# Shaping a minibinder for Arabidopsis biotin--protein ligase 1

How does a small protein hold on to a surface that is part open backbone, part hydrocarbon and part charge? Backbone groups need hydrogen-bond partners, nonpolar side chains need cover of a matching shape, and charges are costly to take out of water. Our site poses these problems together. It is built from helices, strands and loops of the target, chloroplastic biotin--protein ligase 1 (HCS1) from Arabidopsis thaliana.

Target sequence: AMESDASCSLVLCGKSSVETEVAKGLKNKNSLKLPDNTKVSLILESEAKNLVKDDDNSFNLSLFMNSIITHRFGRFLIWSPRLSSTHDVVSHNFSELPVGSVCVTDIQFKGRGRTKNVWESPKGCLMYSFTLEMEDGRVVPLIQYVVSLAVTEAVKDVCDKKGLPYIDVKIKWPNDLYVNGLKVGGILCTSTYRSKKFNVSVGVGLNVDNGQPTTCLNAVLKGMAPESNLLKREEILGAFFHKFEKFFDLFMDQGFKSLEELYYRTWLHSEQRVIVEDKVEDQVVQNVVTIQGLTSSGYLLAVGDDNQMYELHPDGNSFDFFKGLVRRKI

Starting minibinder, 94 residues: STIKIRFKIEAMLMEVEFEITVSDPEELAEIFRMLFELAEMFGADELELEVTVSDPELAKEIAELLLKLLEEAGAKDVKVEITDGEVTVRARLF

A model of the two together, with the target as the first chain:
Amino acid sequence: AMESDASCSLVLCGKSSVETEVAKGLKNKNSLKLPDNTKVSLILESEAKNLVKDDDNSFNLSLFMNSIITHRFGRFLIWSPRLSSTHDVVSHNFSELPVGSVCVTDIQFKGRGRTKNVWESPKGCLMYSFTLEMEDGRVVPLIQYVVSLAVTEAVKDVCDKKGLPYIDVKIKWPNDLYVNGLKVGGILCTSTYRSKKFNVSVGVGLNVDNGQPTTCLNAVLKGMAPESNLLKREEILGAFFHKFEKFFDLFMDQGFKSLEELYYRTWLHSEQRVIVEDKVEDQVVQNVVTIQGLTSSGYLLAVGDDNQMYELHPDGNSFDFFKGLVRRKI
Amino acid sequence: STIKIRFKIEAMLMEVEFEITVSDPEELAEIFRMLFELAEMFGADELELEVTVSDPELAKEIAELLLKLLEEAGAKDVKVEITDGEVTVRARLF
Repeated sequence: AMESDASCSLVLCGKSSVETEVAKGLKNKNSLKLPDNTKVSLILESEAKNLVKDDDNSFNLSLFMNSIITHRFGRFLIWSPRLSSTHDVVSHNFSELPVGSVCVTDIQFKGRGRTKNVWESPKGCLMYSFTLEMEDGRVVPLIQYVVSLAVTEAVKDVCDKKGLPYIDVKIKWPNDLYVNGLKVGGILCTSTYRSKKFNVSVGVGLNVDNGQPTTCLNAVLKGMAPESNLLKREEILGAFFHKFEKFFDLFMDQGFKSLEELYYRTWLHSEQRVIVEDKVEDQVVQNVVTIQGLTSSGYLLAVGDDNQMYELHPDGNSFDFFKGLVRRKI
Repeated sequence: STIKIRFKIEAMLMEVEFEITVSDPEELAEIFRMLFELAEMFGADELELEVTVSDPELAKEIAELLLKLLEEAGAKDVKVEITDGEVTVRARLF
């Protein structure tokens, strides 16, 4: 054939016999599909042990699954050494996969960011996507904050358990993670409404052990504690699902209010002063506002020098995210 | 004939998509108004709406209806494209 169709192998791994039977069913029916007619080969973990070479930097399926203590999230794993997008795997196959399934890859070459720019993830980066369901659309976008909080708390938890200094991972609203002024991660959520439920697919990239293009958690750690053990992607992911499942249950039961105090301790914007440009009759007027927190809809709540409260929205066109914010009087 | 609507909104940089199939074109105005109210409920910054029909003359009527309803809703930067039975609309909501 003259075709150059992309192909990929997906390794399926379940925490228990229940998830293993799901994996067998998916393989037998060849049920998973990817966009652009990519050919998919499904491989059970039990079949892959002789085909996957032990590689110091490959995602360790057993290490991850042994760490999982959750009841819903992270119990079914899909792995490939190289994928165009982990997000596509879980979002396009949402109905075929157990809710809470996670897809992980070592190298992602067509990941998407907020501005439609391609997110590339070299080996060493923790690249994963997972699914969840929600019913209340008014709070669906707030899931991004629950996820970012779970990432920051997972890193803290792993460092604490290993006796390492804390890596001060901060949240840059709405979906970026920073250390020492440099981006180390990002979150992308999408949703489709079907059958009276919001099917949410969450993608996360976190620079754990990659050398470029920016900093990573292990580089920061080496600077703080040069002789320490390093962070492993599997440990962080296991801790993530533990924190996320707890936070998600609180969020669904009590709303984001239950998590706000912890969230504000980790974000970058406490009392941040921001210059916002308003256009009045084709003239640009600059106003200074002070960030107070989040509105109930999840946008930035700010107060102006006029003591009025504003909701800040992105305009979508600025390279400096905060210089491009547009305020809406509440 | 069958009219397919794909409605996307973006709130806090998160995309949410709705897919709707409509059998009766006379219901379209009410359906579009309900979608725009839904976007307001989410606090959406932007919307994108794609309508697929088999009849090009109906596509033109739908595009005109959408422009009218978006103006009534106060939408900004409205952009409409029509291509052989497909209407694509993008707009900012504030």

Every structure and binding outcome here comes from computational prediction, and none from measurement.

In the starting model, the binder's second strand pairs with a target strand, joining the backbones of binder Glu15 and Glu17 to the target around Ser191 and Tyr193. Binder Met14, Val16 and Phe18 pack alongside this seam. Binder Met12, in the preceding loop, and the end of the first helix extend the interface. Each mutant is made from the running best and compared with it.

## 1. F94Y

Mutant F94Y gives parity in predicted affinity, so the starting design remains the running best. Phe94, the binder's last residue, rests against target His313, Val326 and Arg328. Tyrosine adds a hydroxyl and keeps only Arg328. Since shedding the other contacts has no clear cost, this tail probably contributes little.

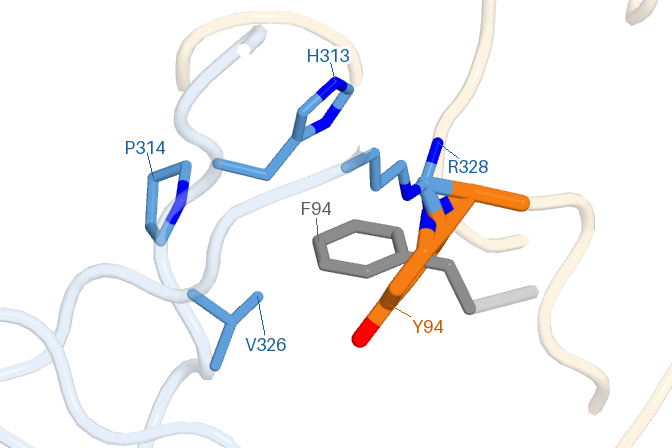
F94Y near target His313, Val326 and Arg328, with the old side chain in gray, the new one in orange and target residues in blue. Each close-up shows one of several predicted models, with close polar atoms joined by dashes; the discussion ignores those that don't recur across predictions.

## 2. F42S

The F42S mutant is dropped, as it is predicted to bind worse. Phe42, on the binder's first helix, covers target Gly137 and Phe198. Serine gives up that packing and makes only a backbone hydrogen bond to target Tyr299, while binder Met41 loses target Arg138. The likely cause is that so short a side chain offers nothing in place of the ring.

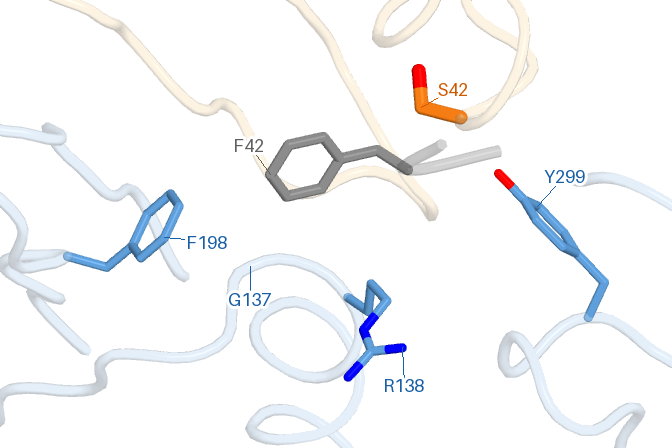
F42S with target Gly137, Arg138, Phe198 and Tyr299.

## 3. F42H

F42H is a probable improvement in modelled binding and becomes the running best. Histidine also leaves target Gly137 and Phe198, but it both lies against and hydrogen-bonds to target Tyr299, which loses its bonds to binder Gly43 and Asp45. Farther along the interface, binder Glu19 pairs with the backbone of target Tyr193, and binder Ile20 touches the same residue.

The serine mutant gains that backbone pairing too, so pairing alone is an unlikely explanation. A compact ring able to pack and hydrogen-bond at once is a more plausible one.

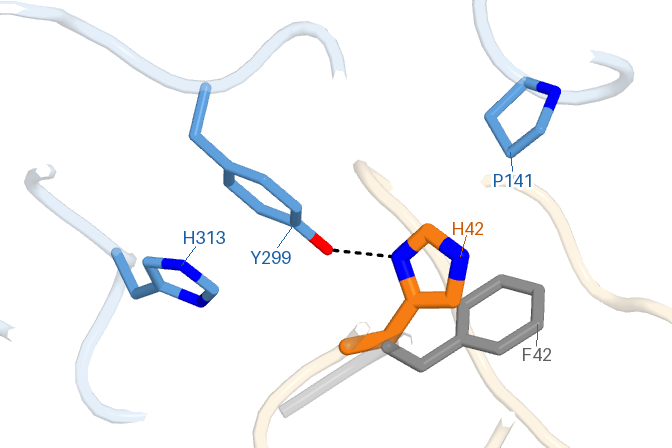
F42H with target Pro141, Tyr299 and His313, the old binder laid onto the new pose.

## 4. M34V

Set against the running best, M34V is indistinguishable in predicted binding and is left aside. Met34, in the binder's first helix, only grazes target Tyr193, and the shorter valine makes no lasting contact. Apparently there is little here to lose.

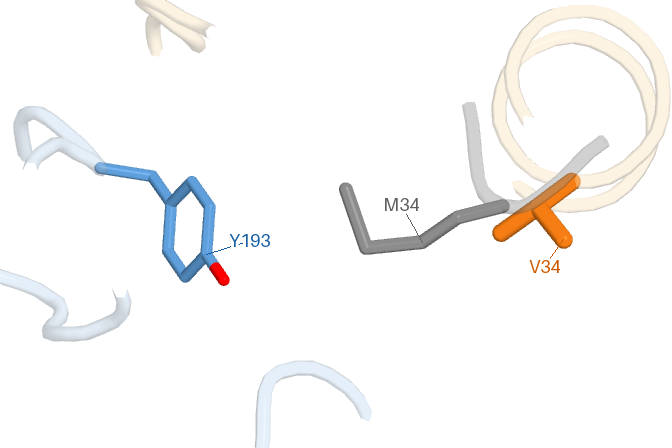
M34V with target Tyr193.

## 5. M34W

Mutant M34W brings a gain in predicted affinity and is carried forward with F42H. Where methionine hardly reaches target Tyr193, tryptophan lies against both Tyr193 and Phe198. Its broad indole ring probably spans the gap between the binder's helix and this aromatic patch. Notice that a position indifferent to a smaller side chain can still reward a larger one.

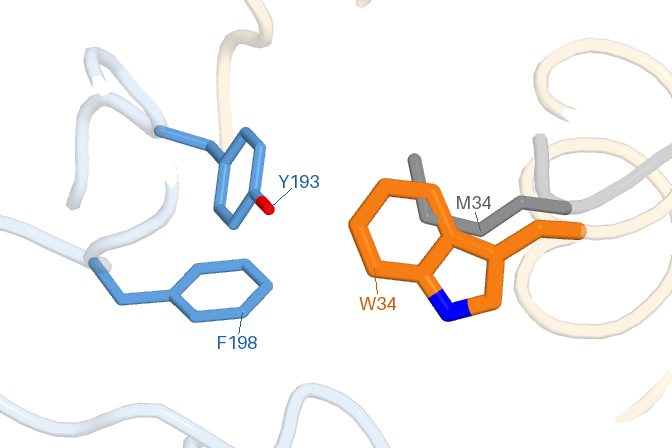
M34W with target Tyr193 and Phe198.

## 6. F18S and H42W

The mutant combining F18S and H42W is expected to bind worse and is dropped. On the binder's second strand, Phe18 contacts target Tyr193 and Phe198. Serine stays against Tyr193 and hydrogen-bonds to its backbone, but loses Phe198. In the binder's helix, Trp42 spreads over target Gly137, Val140, Pro141 and Phe198, bonding to the Gly137 backbone while forfeiting histidine's bond to target Tyr299.

Either the lost aromatic packing or the lost tyrosine bond could be responsible. With the replacements made together, we cannot tell.

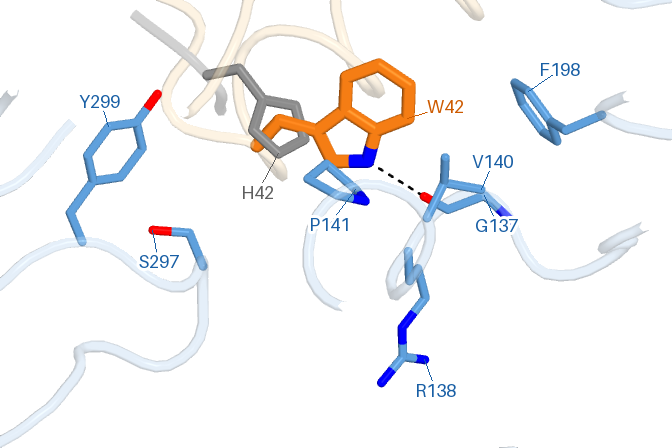
H42W with target residues including Gly137, Val140, Pro141, Phe198 and Tyr299.

## 7. M41Y

M41Y is a probable wash for computed binding, and methionine stays. Near the end of the binder's first helix, either side chain touches target Arg138 and Ser297. The aromatic ring finds no new partner, which may be why extra bulk earns nothing here.

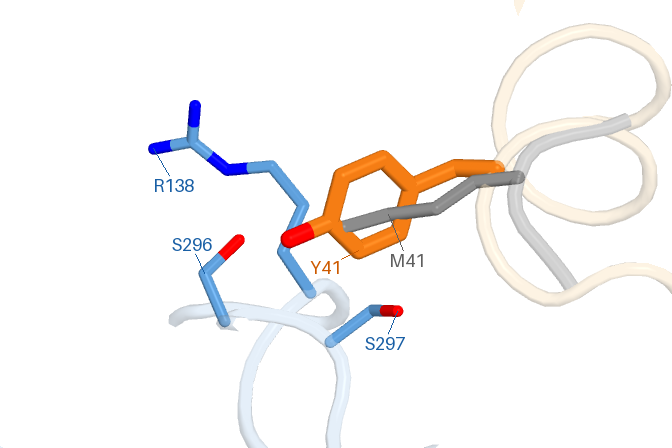
M41Y with target Arg138, Ser296 and Ser297.

## 8. L13M

Compared with the running best, L13M shows no clear difference in predicted binding, so leucine is retained. In the binder's loop, Leu13 sits against target Pro174 and Pro314. Methionine keeps Pro314 and exchanges Pro174 for target Arg114 and Phe321. This looks like an even trade between hydrophobic side chains of similar size.

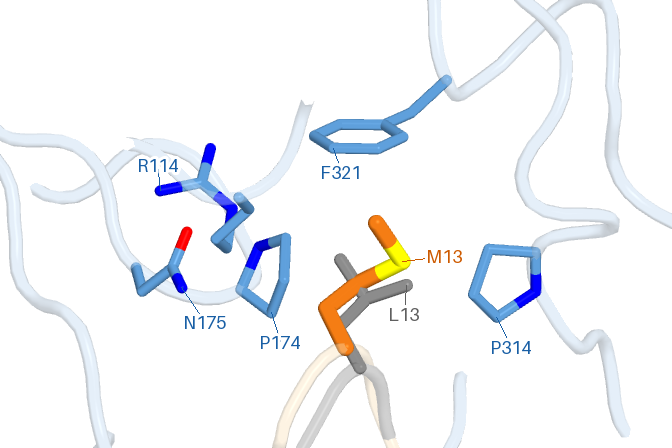
L13M with target Arg114, Pro174, Pro314 and Phe321.

## 9. V16L

Mutant V16L leaves predicted affinity level and is not adopted. Val16, in the binder's paired strand, meets target Ser191 and Phe198. Leucine, which branches farther from the backbone, merely brushes target Val140 and Ser191. Contacts also shift around binder Met12, but it is unclear why the looser packing carries no penalty.

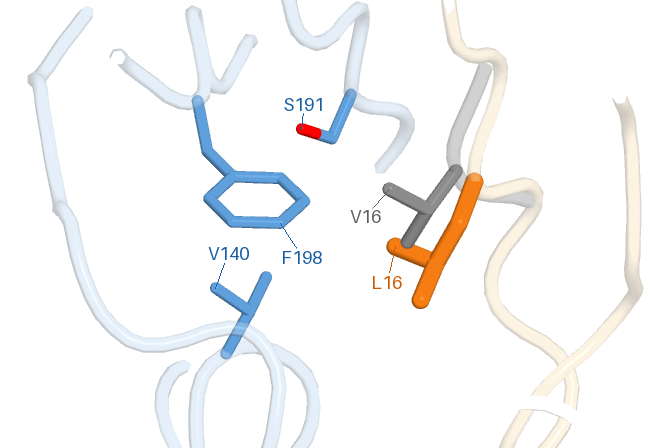
V16L with target Val140, Ser191 and Phe198.

## 10. M14A and F18M

The mutant carrying M14A and F18M is discarded, with far worse predicted binding. Binder Met14 nestles among target Val140, Ile143, Cys189, Thr190, Ser191 and Val200, a largely nonpolar pocket between helix and strand. The mutant sits differently on the target: its Ala14 skims target Tyr145 and Trp173, while its Met18 contacts target Val140, Pro141, Cys189 and Thr190 instead of the aromatic patch.

The new methionine thus takes over part of the old one's site. This suggests a pocket that favors being filled, though neither replacement is tested alone.

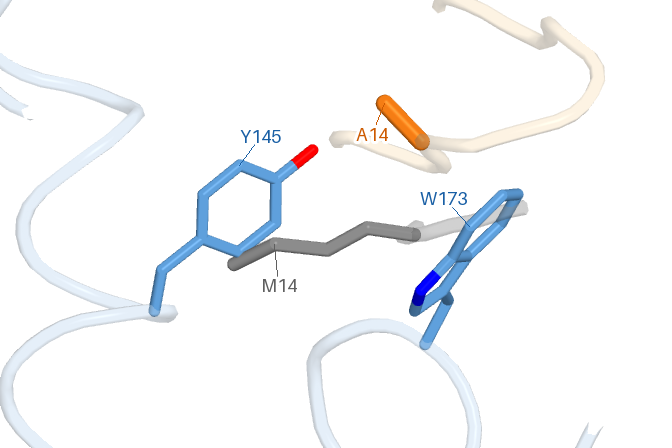
M14A with target Tyr145 and Trp173, the old binder laid onto the new pose.

## 11. V16I

V16I is a probable improvement in predicted binding, and joins F42H and M34W in the running best. Isoleucine touches target Ser191 and Phe198 just as valine does, so the contacts do not explain the gain. One reading is that it keeps valine's branching at the beta carbon, which suits a strand, while its extra carbon fills space more snugly. Leucine is equally large but lacks that branching and brings no gain.

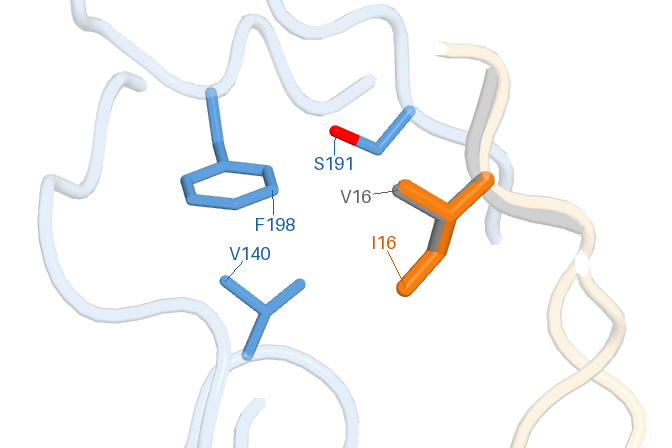
V16I with target Val140, Ser191 and Phe198.

## 12. I16L and L38Q

Set against the running best, the mutant with I16L and L38Q is slightly inferior in modelled binding and is not kept. Binder Leu16 loses target Phe198 and only lightly touches Val140, Pro141 and Ser191. In the binder's first helix, Leu38 leans on target Gly137 and Arg138, whereas the polar glutamine finds no stable partner. Both replacements thin the packing, and either may account for the small decline.

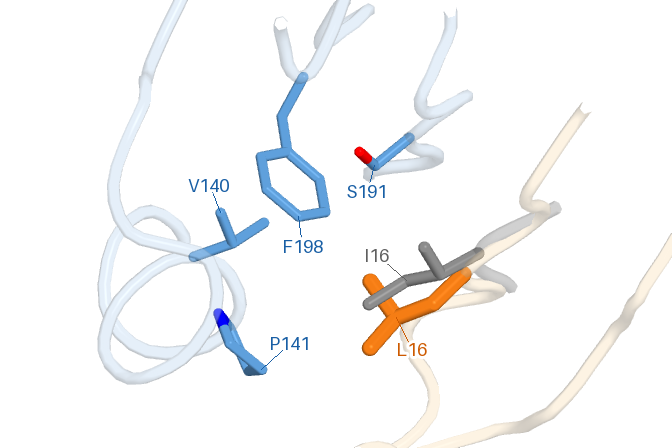
I16L with target Val140, Pro141, Ser191 and Phe198.

## 13. A11P

Mutant A11P comes out at parity in predicted affinity, and alanine remains. At the end of the binder's first strand, both residues contact target Pro141. Nearby packing rearranges, and binder His42 loses its hydrogen bond to target Tyr299. That bond therefore seems dispensable, at least when other contacts shift with it.

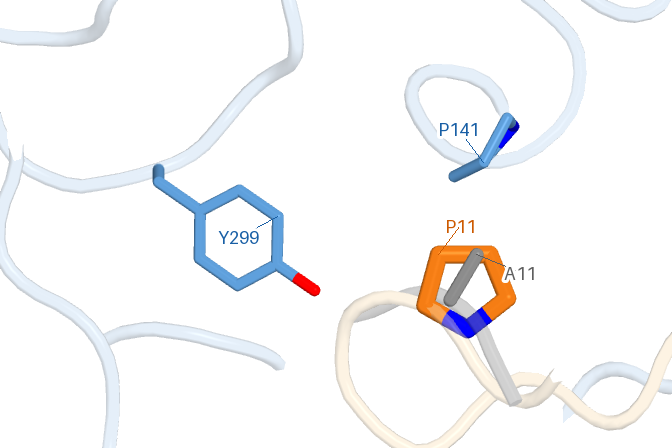
A11P with target Pro141 and Tyr299.

## 14. M14V and H42E

The mutant with M14V and H42E is dropped, as it is predicted to bind far worse. The binder again changes pose. Its Val14 lies against target Tyr145, outside the methionine pocket. Its Glu42 scarcely reaches target Leu142, whereas histidine contacts target Pro141 and hydrogen-bonds to Tyr299 and the Gly137 backbone.

Valine may be too short for the pocket, and a carboxylate may be a poor substitute for the ring. Both mutants that change pose lack binder Met14, which points to that residue without isolating it.

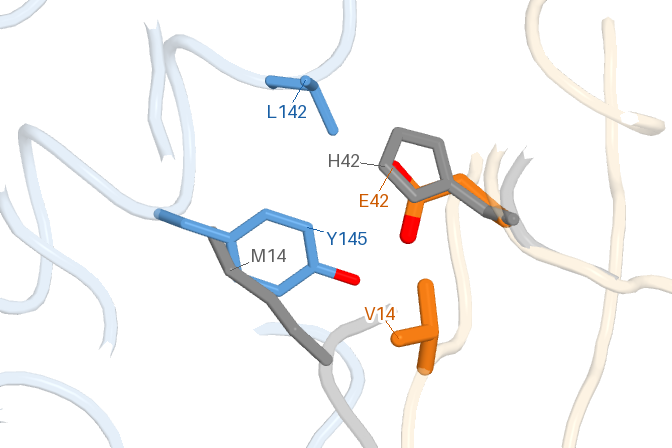
M14V and H42E with target Leu142 and Tyr145, the old binder laid onto the new pose.

## The resulting design

The overall best carries F42H, M34W and V16I. Its predicted binding is far better than that of the start, and its interface is modelled with confidence.

Final sequence: STIKIRFKIEAMLMEIEFEITVSDPEELAEIFRWLFELAEMHGADELELEVTVSDPELAKEIAELLLKLLEEAGAKDVKVEITDGEVTVRARLF

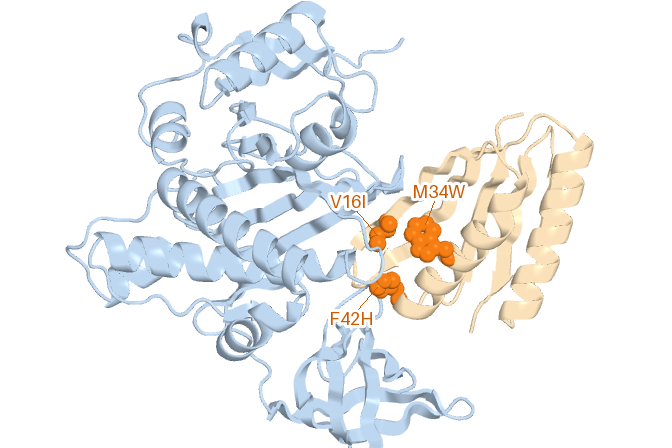
The whole final complex, with the target in pale blue, the binder in pale orange and side chains that differ from the start as orange spheres.

## What this target wants from a binder

The predictions favor a strand whose backbone, at binder positions 15, 17 and 19, pairs with target Ser191 and Tyr193. Beside it, they favor a long nonpolar side chain, binder Met14, in the pocket around target Val140, Ile143 and Val200. Binder Met12 covers target Pro141, Tyr145 and Tyr299, although no replacement tests it.

Around target Tyr193 and Phe198, the preferred binder offers beta-branched Ile16, aromatic Phe18 and the large ring of Trp34. At binder position 42, a compact polar ring near target Tyr299 fares best. Binder positions 11, 13, 41 and 94 tolerate the replacements tried without benefiting.

The predictions argue against serine at binder position 42 and give no reason to choose leucine at 16. With less certainty, because the evidence comes from paired replacements, they also discourage shortening binder Met14, removing the ring of Phe18, making Leu38 polar, or putting tryptophan or glutamate in place of His42.